The target is the flagellar biosynthesis protein FlhA from Eubacteriales, possibly a single domain of it. The site is a mostly helical surface, with a hydrophobic patch bordered by charged side chains and loops.

Target sequence: MLTIILIIQEGVSIRDMVTILETLADYAGIVRDPDILTEYVRQALYRTITQKFIGDNKGKVLTLDNELEKEIMDNVQQTEHGSYLSLAPEKTQRIFANLMNEIERVSSLGVTPIVLTSPVVRIYFKRLTEQIMPDLVVLSYNELDSRVEIQSLGVVSG

The starting design, a 66-residue minibinder that meets the site with two helices: SYLAIIKKAEKAFERVIKAVQKSYKKDDGDDEKNKKALKKLIKFFRDIFREIMRKFFARIKKSDSQ

The two are predicted to dock like this:
């Protein structure tokens, strides 16, 4: 809910507003979790998301190493109330330390930090990092316009 | 035109509400839990639609004043 409202408040085109509602109409009977509905909306708004976040960065992002992506997915636990990422505290602390190091490095180069993940990992990584960095921009590959060239400036390991 | 876009948005919102209501009618769960969950989800969509309509009308007023 609030994430979709924030997208609208930050300024989207009139056509994007229709796209939001049409996407919700397509999935509202299938998905009851507002966070998952938001992921579908973000995917449908890929041009707007790409223009907003990638244009100024010239496509320069941080990525997650493959082992970290796999570990996140392997530790998602399904419950009757939804899906949750559960990691050992030591692992979480190591991820945060490695992330902070990469963020400091790219910031020193004058690049606004953006983390690019696989589509299935994005929401879990965002939830994990929100605890220490609520403003960190986390994007997924399916939220990018295919015409934009992406360059990884660094890899965050677990 | 703005009027055509507004009507398209209204039709999409009607589709959202109908889809949610239909989904909950098919659910075999607790009726009171379903009613509460339905109310919350309808509010979620209504808040989104209200914000969208507010932005539409703000843009129309801006265009008319110029």
């Amino acid at each position: 809910m609030l994430t979709i409202i924030l997208i609208i408040q930050e300024g989207v085109s009139i056509r994007d507003m229709v796209t939001i509602l049409e996407t919700l109409a397509d999935y509202a009977g299938i998905v009851r979790d507002p966070d998952i509905l938001t992921e579908y909306v973000r995917q449908a708004l890929y041009r707007t998301i790409t223009q907003k976040f990638i244009g100024d960065n010239k496509g320069k992002v941080l990525t997650l190493d493959n082992e970290l992506e796999k570990e996140i997915m392997d530790n998602v636990q399904q419950t009757e109330h939804g899906s949750y990422l559960s990691l050992a505290p030591e692992k979480t602390q190591r991820i945060f330390a490695n992330l902070m190091n990469e963020i400091e490095r790219v910031s020193s180069l004058g690049v606004t930090p953006i983390v690019l993940t696989s589509p299935v990992v994005r929401i879990y990584f965002k939830r994990l990092t929100e605890q220490i960095m609520p403003d960190l921009v986390v994007l997924s590959y399916n939220e990018l316009d295919s015409r934009v060239e992406i360059q990884s400036l660094g890899v965050v390991s677990g | 035109s703005y009027l055509a876009i507004i009507k398209k948005a209204e039709k999409a919102f009607e589709r959202v509400i109908k889809a949610v209501q239909k989904s909950y009618k098919k659910d075999d769960g607790d009726d009171e839990k379903n009613k509460k969950a339905l109310k919350k989800l309808i509010k979620f969509f209504r808040d989104i639609f209200r914000e969208i309509m507010r932005k539409f009308f703000a843009r129309i007023k801006k265009s008319d004043s110029q």

All structures and binding outcomes here are computed, and none has been measured. Each step makes one or more substitutions in the incumbent, meaning the best binder so far.

## Step 1: positions 23 and 48

The short version for S to I at position 23 plus I to L at position 48: likely worse binding. Binder S23 hydrogen-bonds to target R32, while binder I48 rests on target I4, I5 and L24. The variant cannot be placed reliably. Losing the serine hydroxyl may matter, but neither substitution is isolated, and both are dropped.

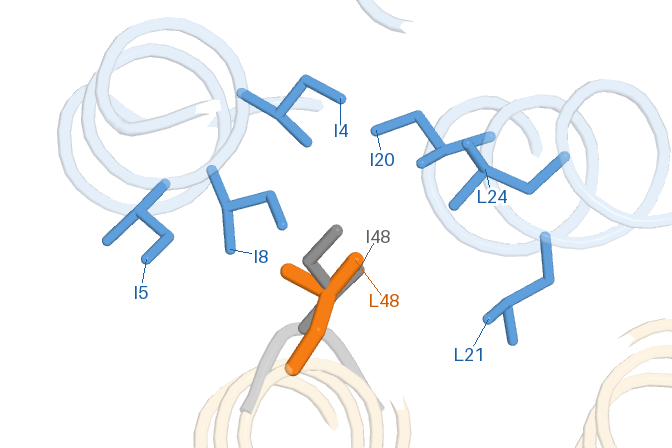
I to L at position 48 near target I4, I5 and L24, with the old side chain gray, the new one orange and target residues blue. Throughout, dashed lines are the polar contacts of just the one model drawn; the text counts only contacts that most of the models share.

## Step 2: position 52

Next is I to E at position 52, predicted to give a looser binder than the incumbent. The isoleucine sits against target I8, M17 and L21, and no dependable pose emerges with glutamate. Burying a charge among those hydrophobic groups is probably costly. The binder keeps I52.

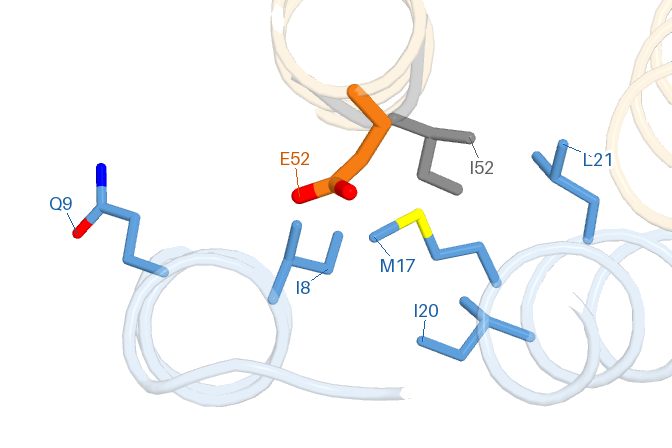
I to E at position 52, overlaid on the earlier pose near target I8, M17 and L21.

## Step 3: position 55

Per the model, binding after K to E at position 55 moves sharply upward. Lysine touches target I8 and M17, while glutamate retains only M17. Binder E51 gains a hydrogen bond to target Q9, and binder I48 loses target I5. The charge reversal may settle helix 2 more favorably, though these contacts hardly explain so large a gain. This becomes the incumbent.

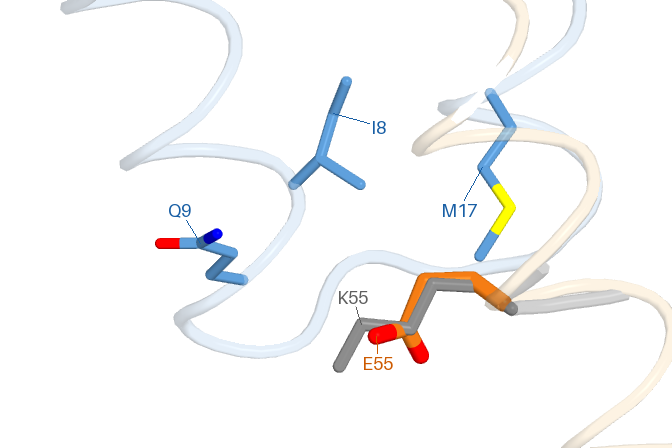
K to E at position 55, with target I8, Q9 and M17.

## Step 4: position 15

When R to Y at position 15 is introduced, predicted binding declines steeply. Arginine lies against target A25 and forms a salt bridge with target D26. The variant has no trustworthy pose, perhaps because a rigid, neutral ring replaces neither arginine's flexibility nor its charge. Arginine stays.

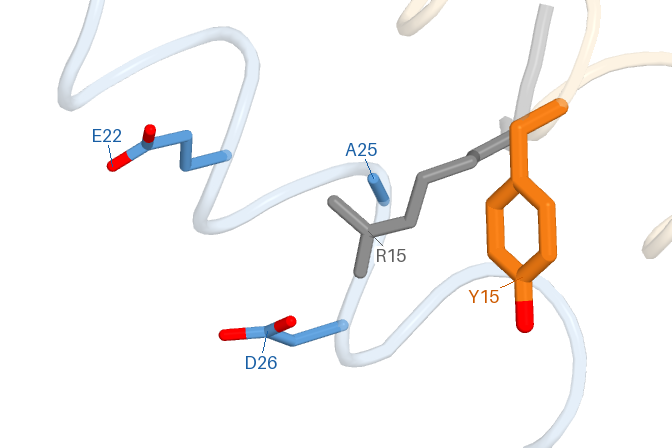
R to Y at position 15, with target E22, A25 and D26.

## Step 5: position 9

With A to V at position 9, modelled binding weakens greatly. Alanine only grazes target L21. Valine makes fuller contact, but binder F49 loses that same leucine and binder A12 loses target E22. Branching so near the backbone may disturb the neighboring packing. Alanine stays.

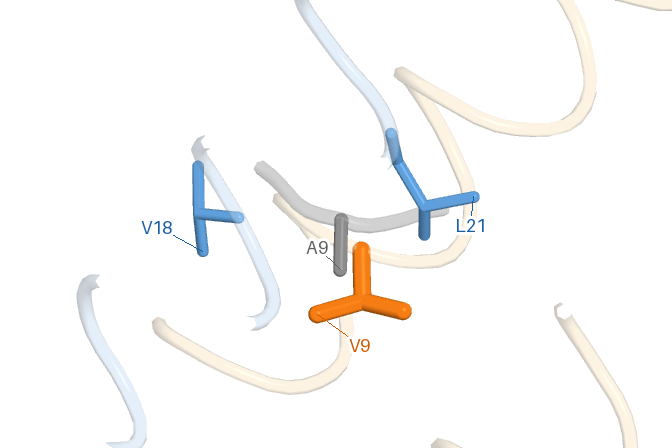
A to V at position 9, with target V18 and L21.

## Step 6: position 8

Under K to R at position 8, predicted affinity moves upward. Both side chains lean on target V18 and form a salt bridge with target E22. The partners are unchanged, but arginine's broad guanidinium group may pair better with the carboxylate. The substitution is carried forward.

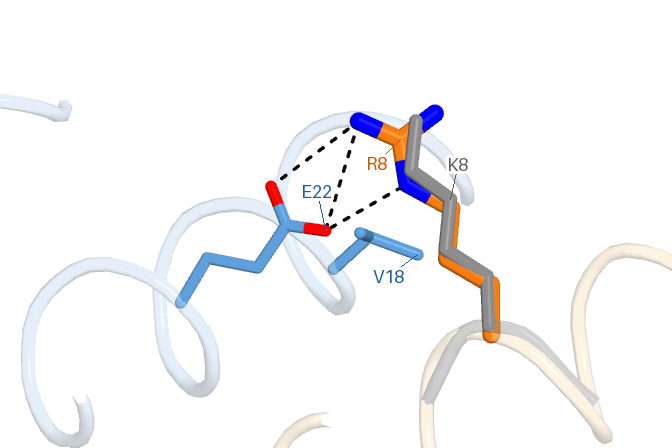
K to R at position 8, with target V18 and E22.

## Step 7: position 45

The short version for F to W at position 45: likely much worse binding. Phenylalanine nestles among target L24, A28 and L37, whereas the tryptophan variant finds no convincing placement. Its double ring is plausibly too large for that space, and the incumbent stands.

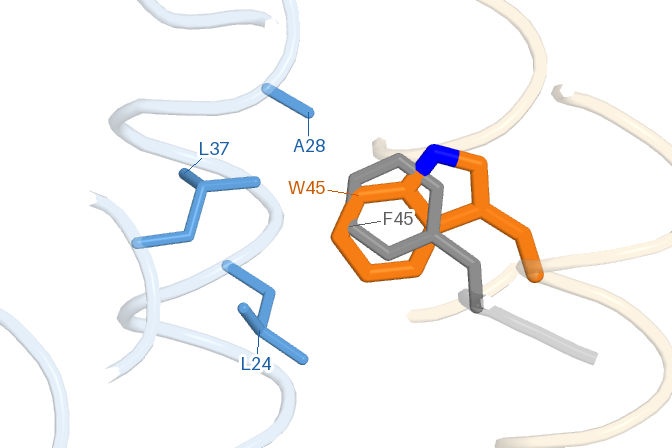
F to W at position 45, with target L24, A28 and L37.

## Step 8: positions 15 and 24

Here R to E at position 15 comes with Y to F at position 24, and the expected result is a looser binder. Glutamate gives up the salt bridge to target D26 and only brushes target A25. Either ring at position 24 contacts target R32, while binder E55 loses target M17. Repulsion from target D26 is a reasonable suspect, but the effects cannot be separated. Neither substitution is kept.

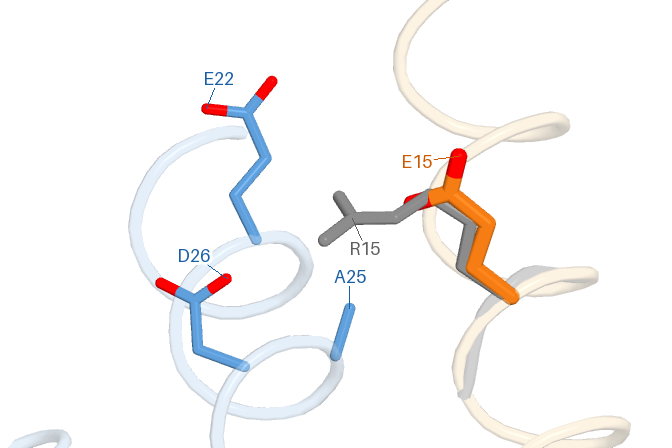
R to E at position 15, with target E22, A25 and D26.

## Step 9: position 59

Per the model, binding after R to Q at position 59 moves neither up nor down appreciably. Glutamine preserves the hydrogen bond to the backbone of target V12 but loses contact with target I14, suggesting that this packing and the charge add little. The incumbent stands.

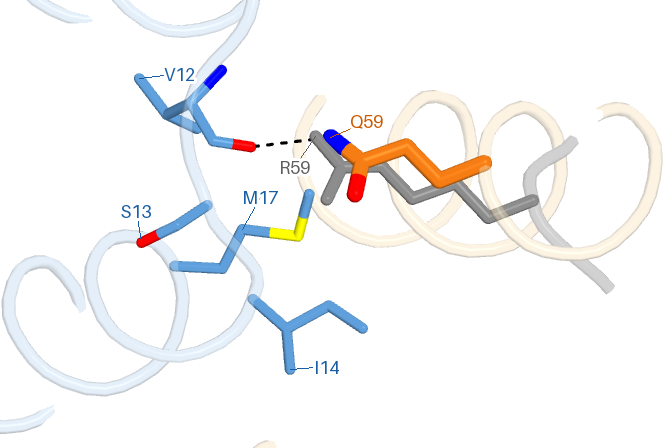
R to Q at position 59, with target V12 and I14.

## Step 10: position 19

When A to I at position 19 enters the incumbent, computed binding falls sharply. Both residues contact target A28, but with isoleucine, binder S23 comes away from target G29. The extra bulk may prop this end of helix 1 off the target loop. Alanine stays.

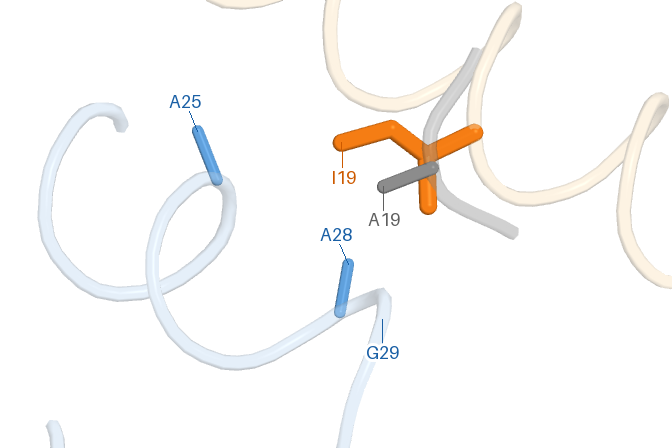
A to I at position 19, with target A25, A28 and G29.

## Step 11: position 19

With A to H at position 19, predicted binding weakens greatly. Histidine still touches target A28 and adds a hydrogen bond to the backbone of target A25, but binder S23 loses one to target R32. As with isoleucine, a larger residue seems to unsettle the next helical turn. Alanine is retained.

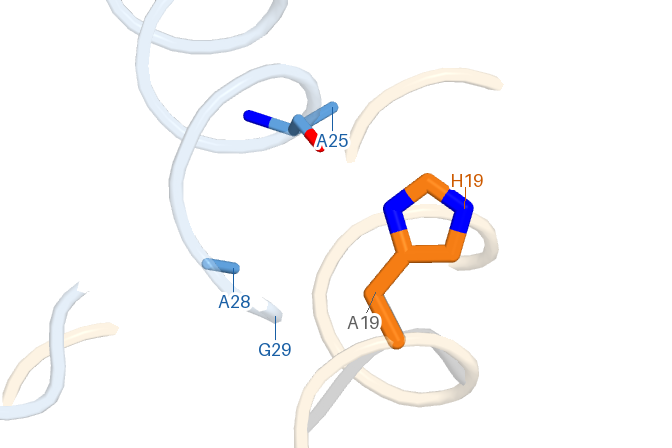
A to H at position 19, with target A25, A28 and G29.

## Step 12: position 16

Under V to D at position 16, modelled affinity drops a long way. Valine covers target L24 and A25, and the aspartate variant cannot be positioned with confidence. A carboxylate there would probably shed water without gaining a polar partner. Valine stays.

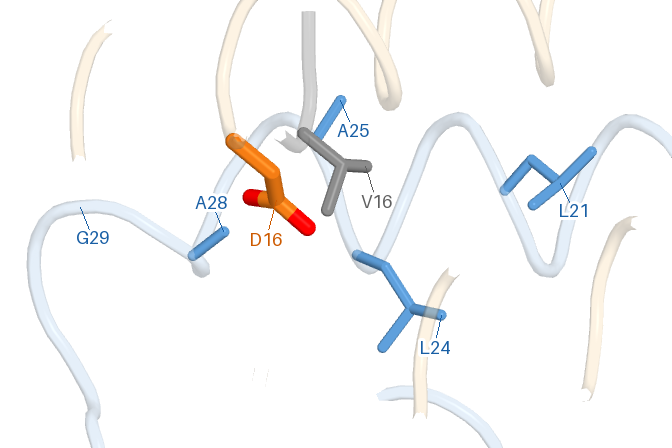
V to D at position 16, overlaid on the earlier pose near target L24 and A25.

## Step 13: positions 8 and 45

The short version for R to G at position 8 plus F to I at position 45: likely far worse binding. Glycine loses arginine's hold on target V18 and E22. Isoleucine merely skims target A28, where the ring also reached L24 and L37. Binder Y2, A12 and R15 lose packing too. Either substitution could be responsible, and both are discarded.

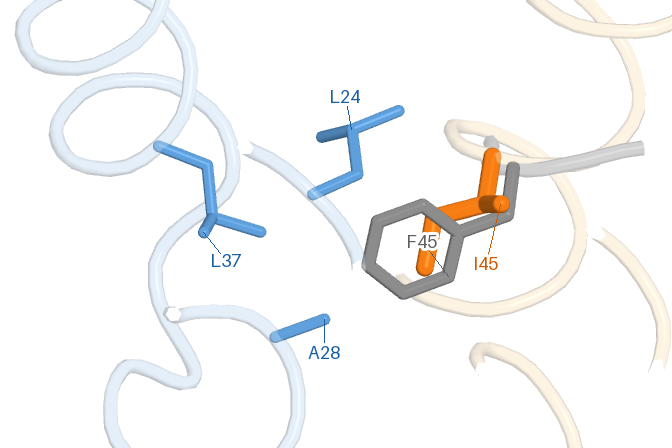
F to I at position 45, with target L24, A28 and L37.

## Step 14: position 12

The candidate is A to L at position 12, and it yields a tighter predicted binder. Leucine contacts target L21 and E22 as alanine does, presumably filling the space more completely. Binder V16 gains target A28, although binder R15 loses its salt bridge to target D26. This becomes the incumbent.

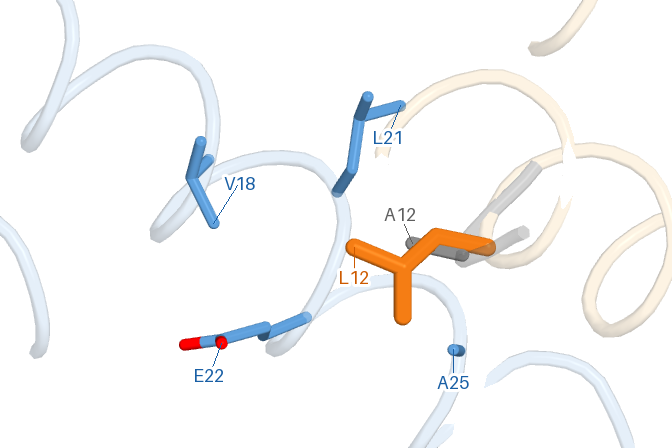
A to L at position 12, with target V18, L21, E22 and A25.

## Step 15: positions 9 and 45

Per the model, binding after A to L at position 9 plus F to Y at position 45 moves upward. Where alanine hardly reaches target L21, leucine spans target M17, V18 and L21. Tyrosine keeps the ring's contacts with target L24, A28 and L37. Binder L12 gains target V18, while binder Y2 loses target I14 and binder V16 and V20 lose target A28.

Leucine branches farther from the backbone than valine, which may explain the contrast with step 5, but neither substitution can be credited alone. Both are carried forward.

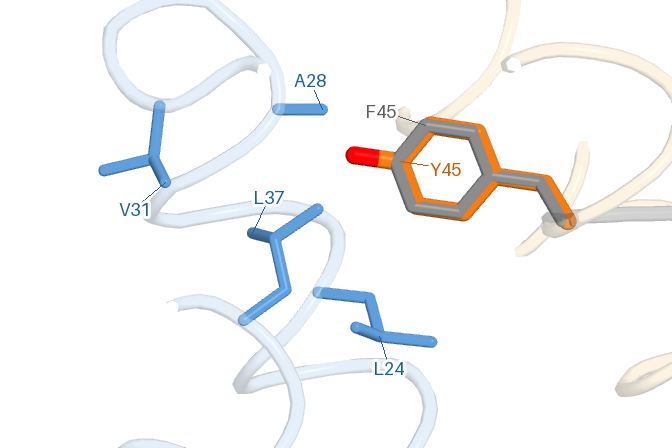
F to Y at position 45, with target L24, A28, V31 and L37.

## Step 16: position 59

When R to I at position 59 is introduced, predicted binding holds roughly steady. Isoleucine gives up the hydrogen bond to the backbone of target V12 and only grazes target V12, I14 and M17. Binder L41 also loses target P34. Even the hydrogen bond therefore looks dispensable. The incumbent stands.

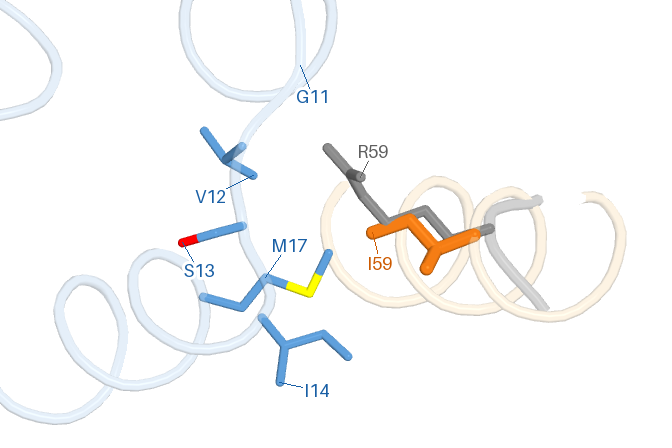
R to I at position 59, with target V12, I14 and M17.

The best design overall comes from step 15. It carries R8, L9, L12, Y45 and E55, and is predicted to bind far better than the start, with a confidently modelled interface.

Final sequence: SYLAIIKRLEKLFERVIKAVQKSYKKDDGDDEKNKKALKKLIKFYRDIFREIMREFFARIKKSDSQ

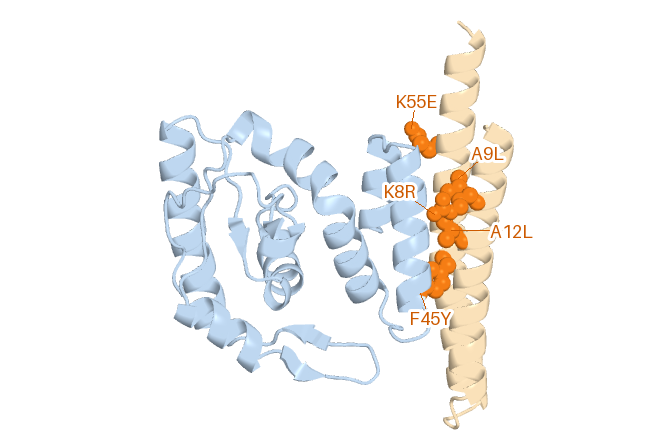
The whole final complex, with the target pale blue, the binder pale orange and side chains that differ from the start as orange spheres.

So what does this target want? The predictions favor a hydrophobic core in which binder L9, L12, V16, I48, F49, I52 and F56 cover the patch around target M17, L21 and L24. They favor a single aromatic ring at binder position 45 and a small residue at 19, close to target A28.

At the rim, the preferred binder has arginine at 8 facing target E22, and glutamate rather than lysine at 55. It also keeps arginine at 15, whose salt bridge to target D26 is present again in the final complex. Binder S23, Y24 and D27 engage target R32, while position 59 tolerates both replacements tried.

The predictions argue against acids at the binder's core positions 16 and 52, bulk at 19, tryptophan at 45, valine at 9 and tyrosine at 15. Added size appears to help only where the side chain's shape suits the available space.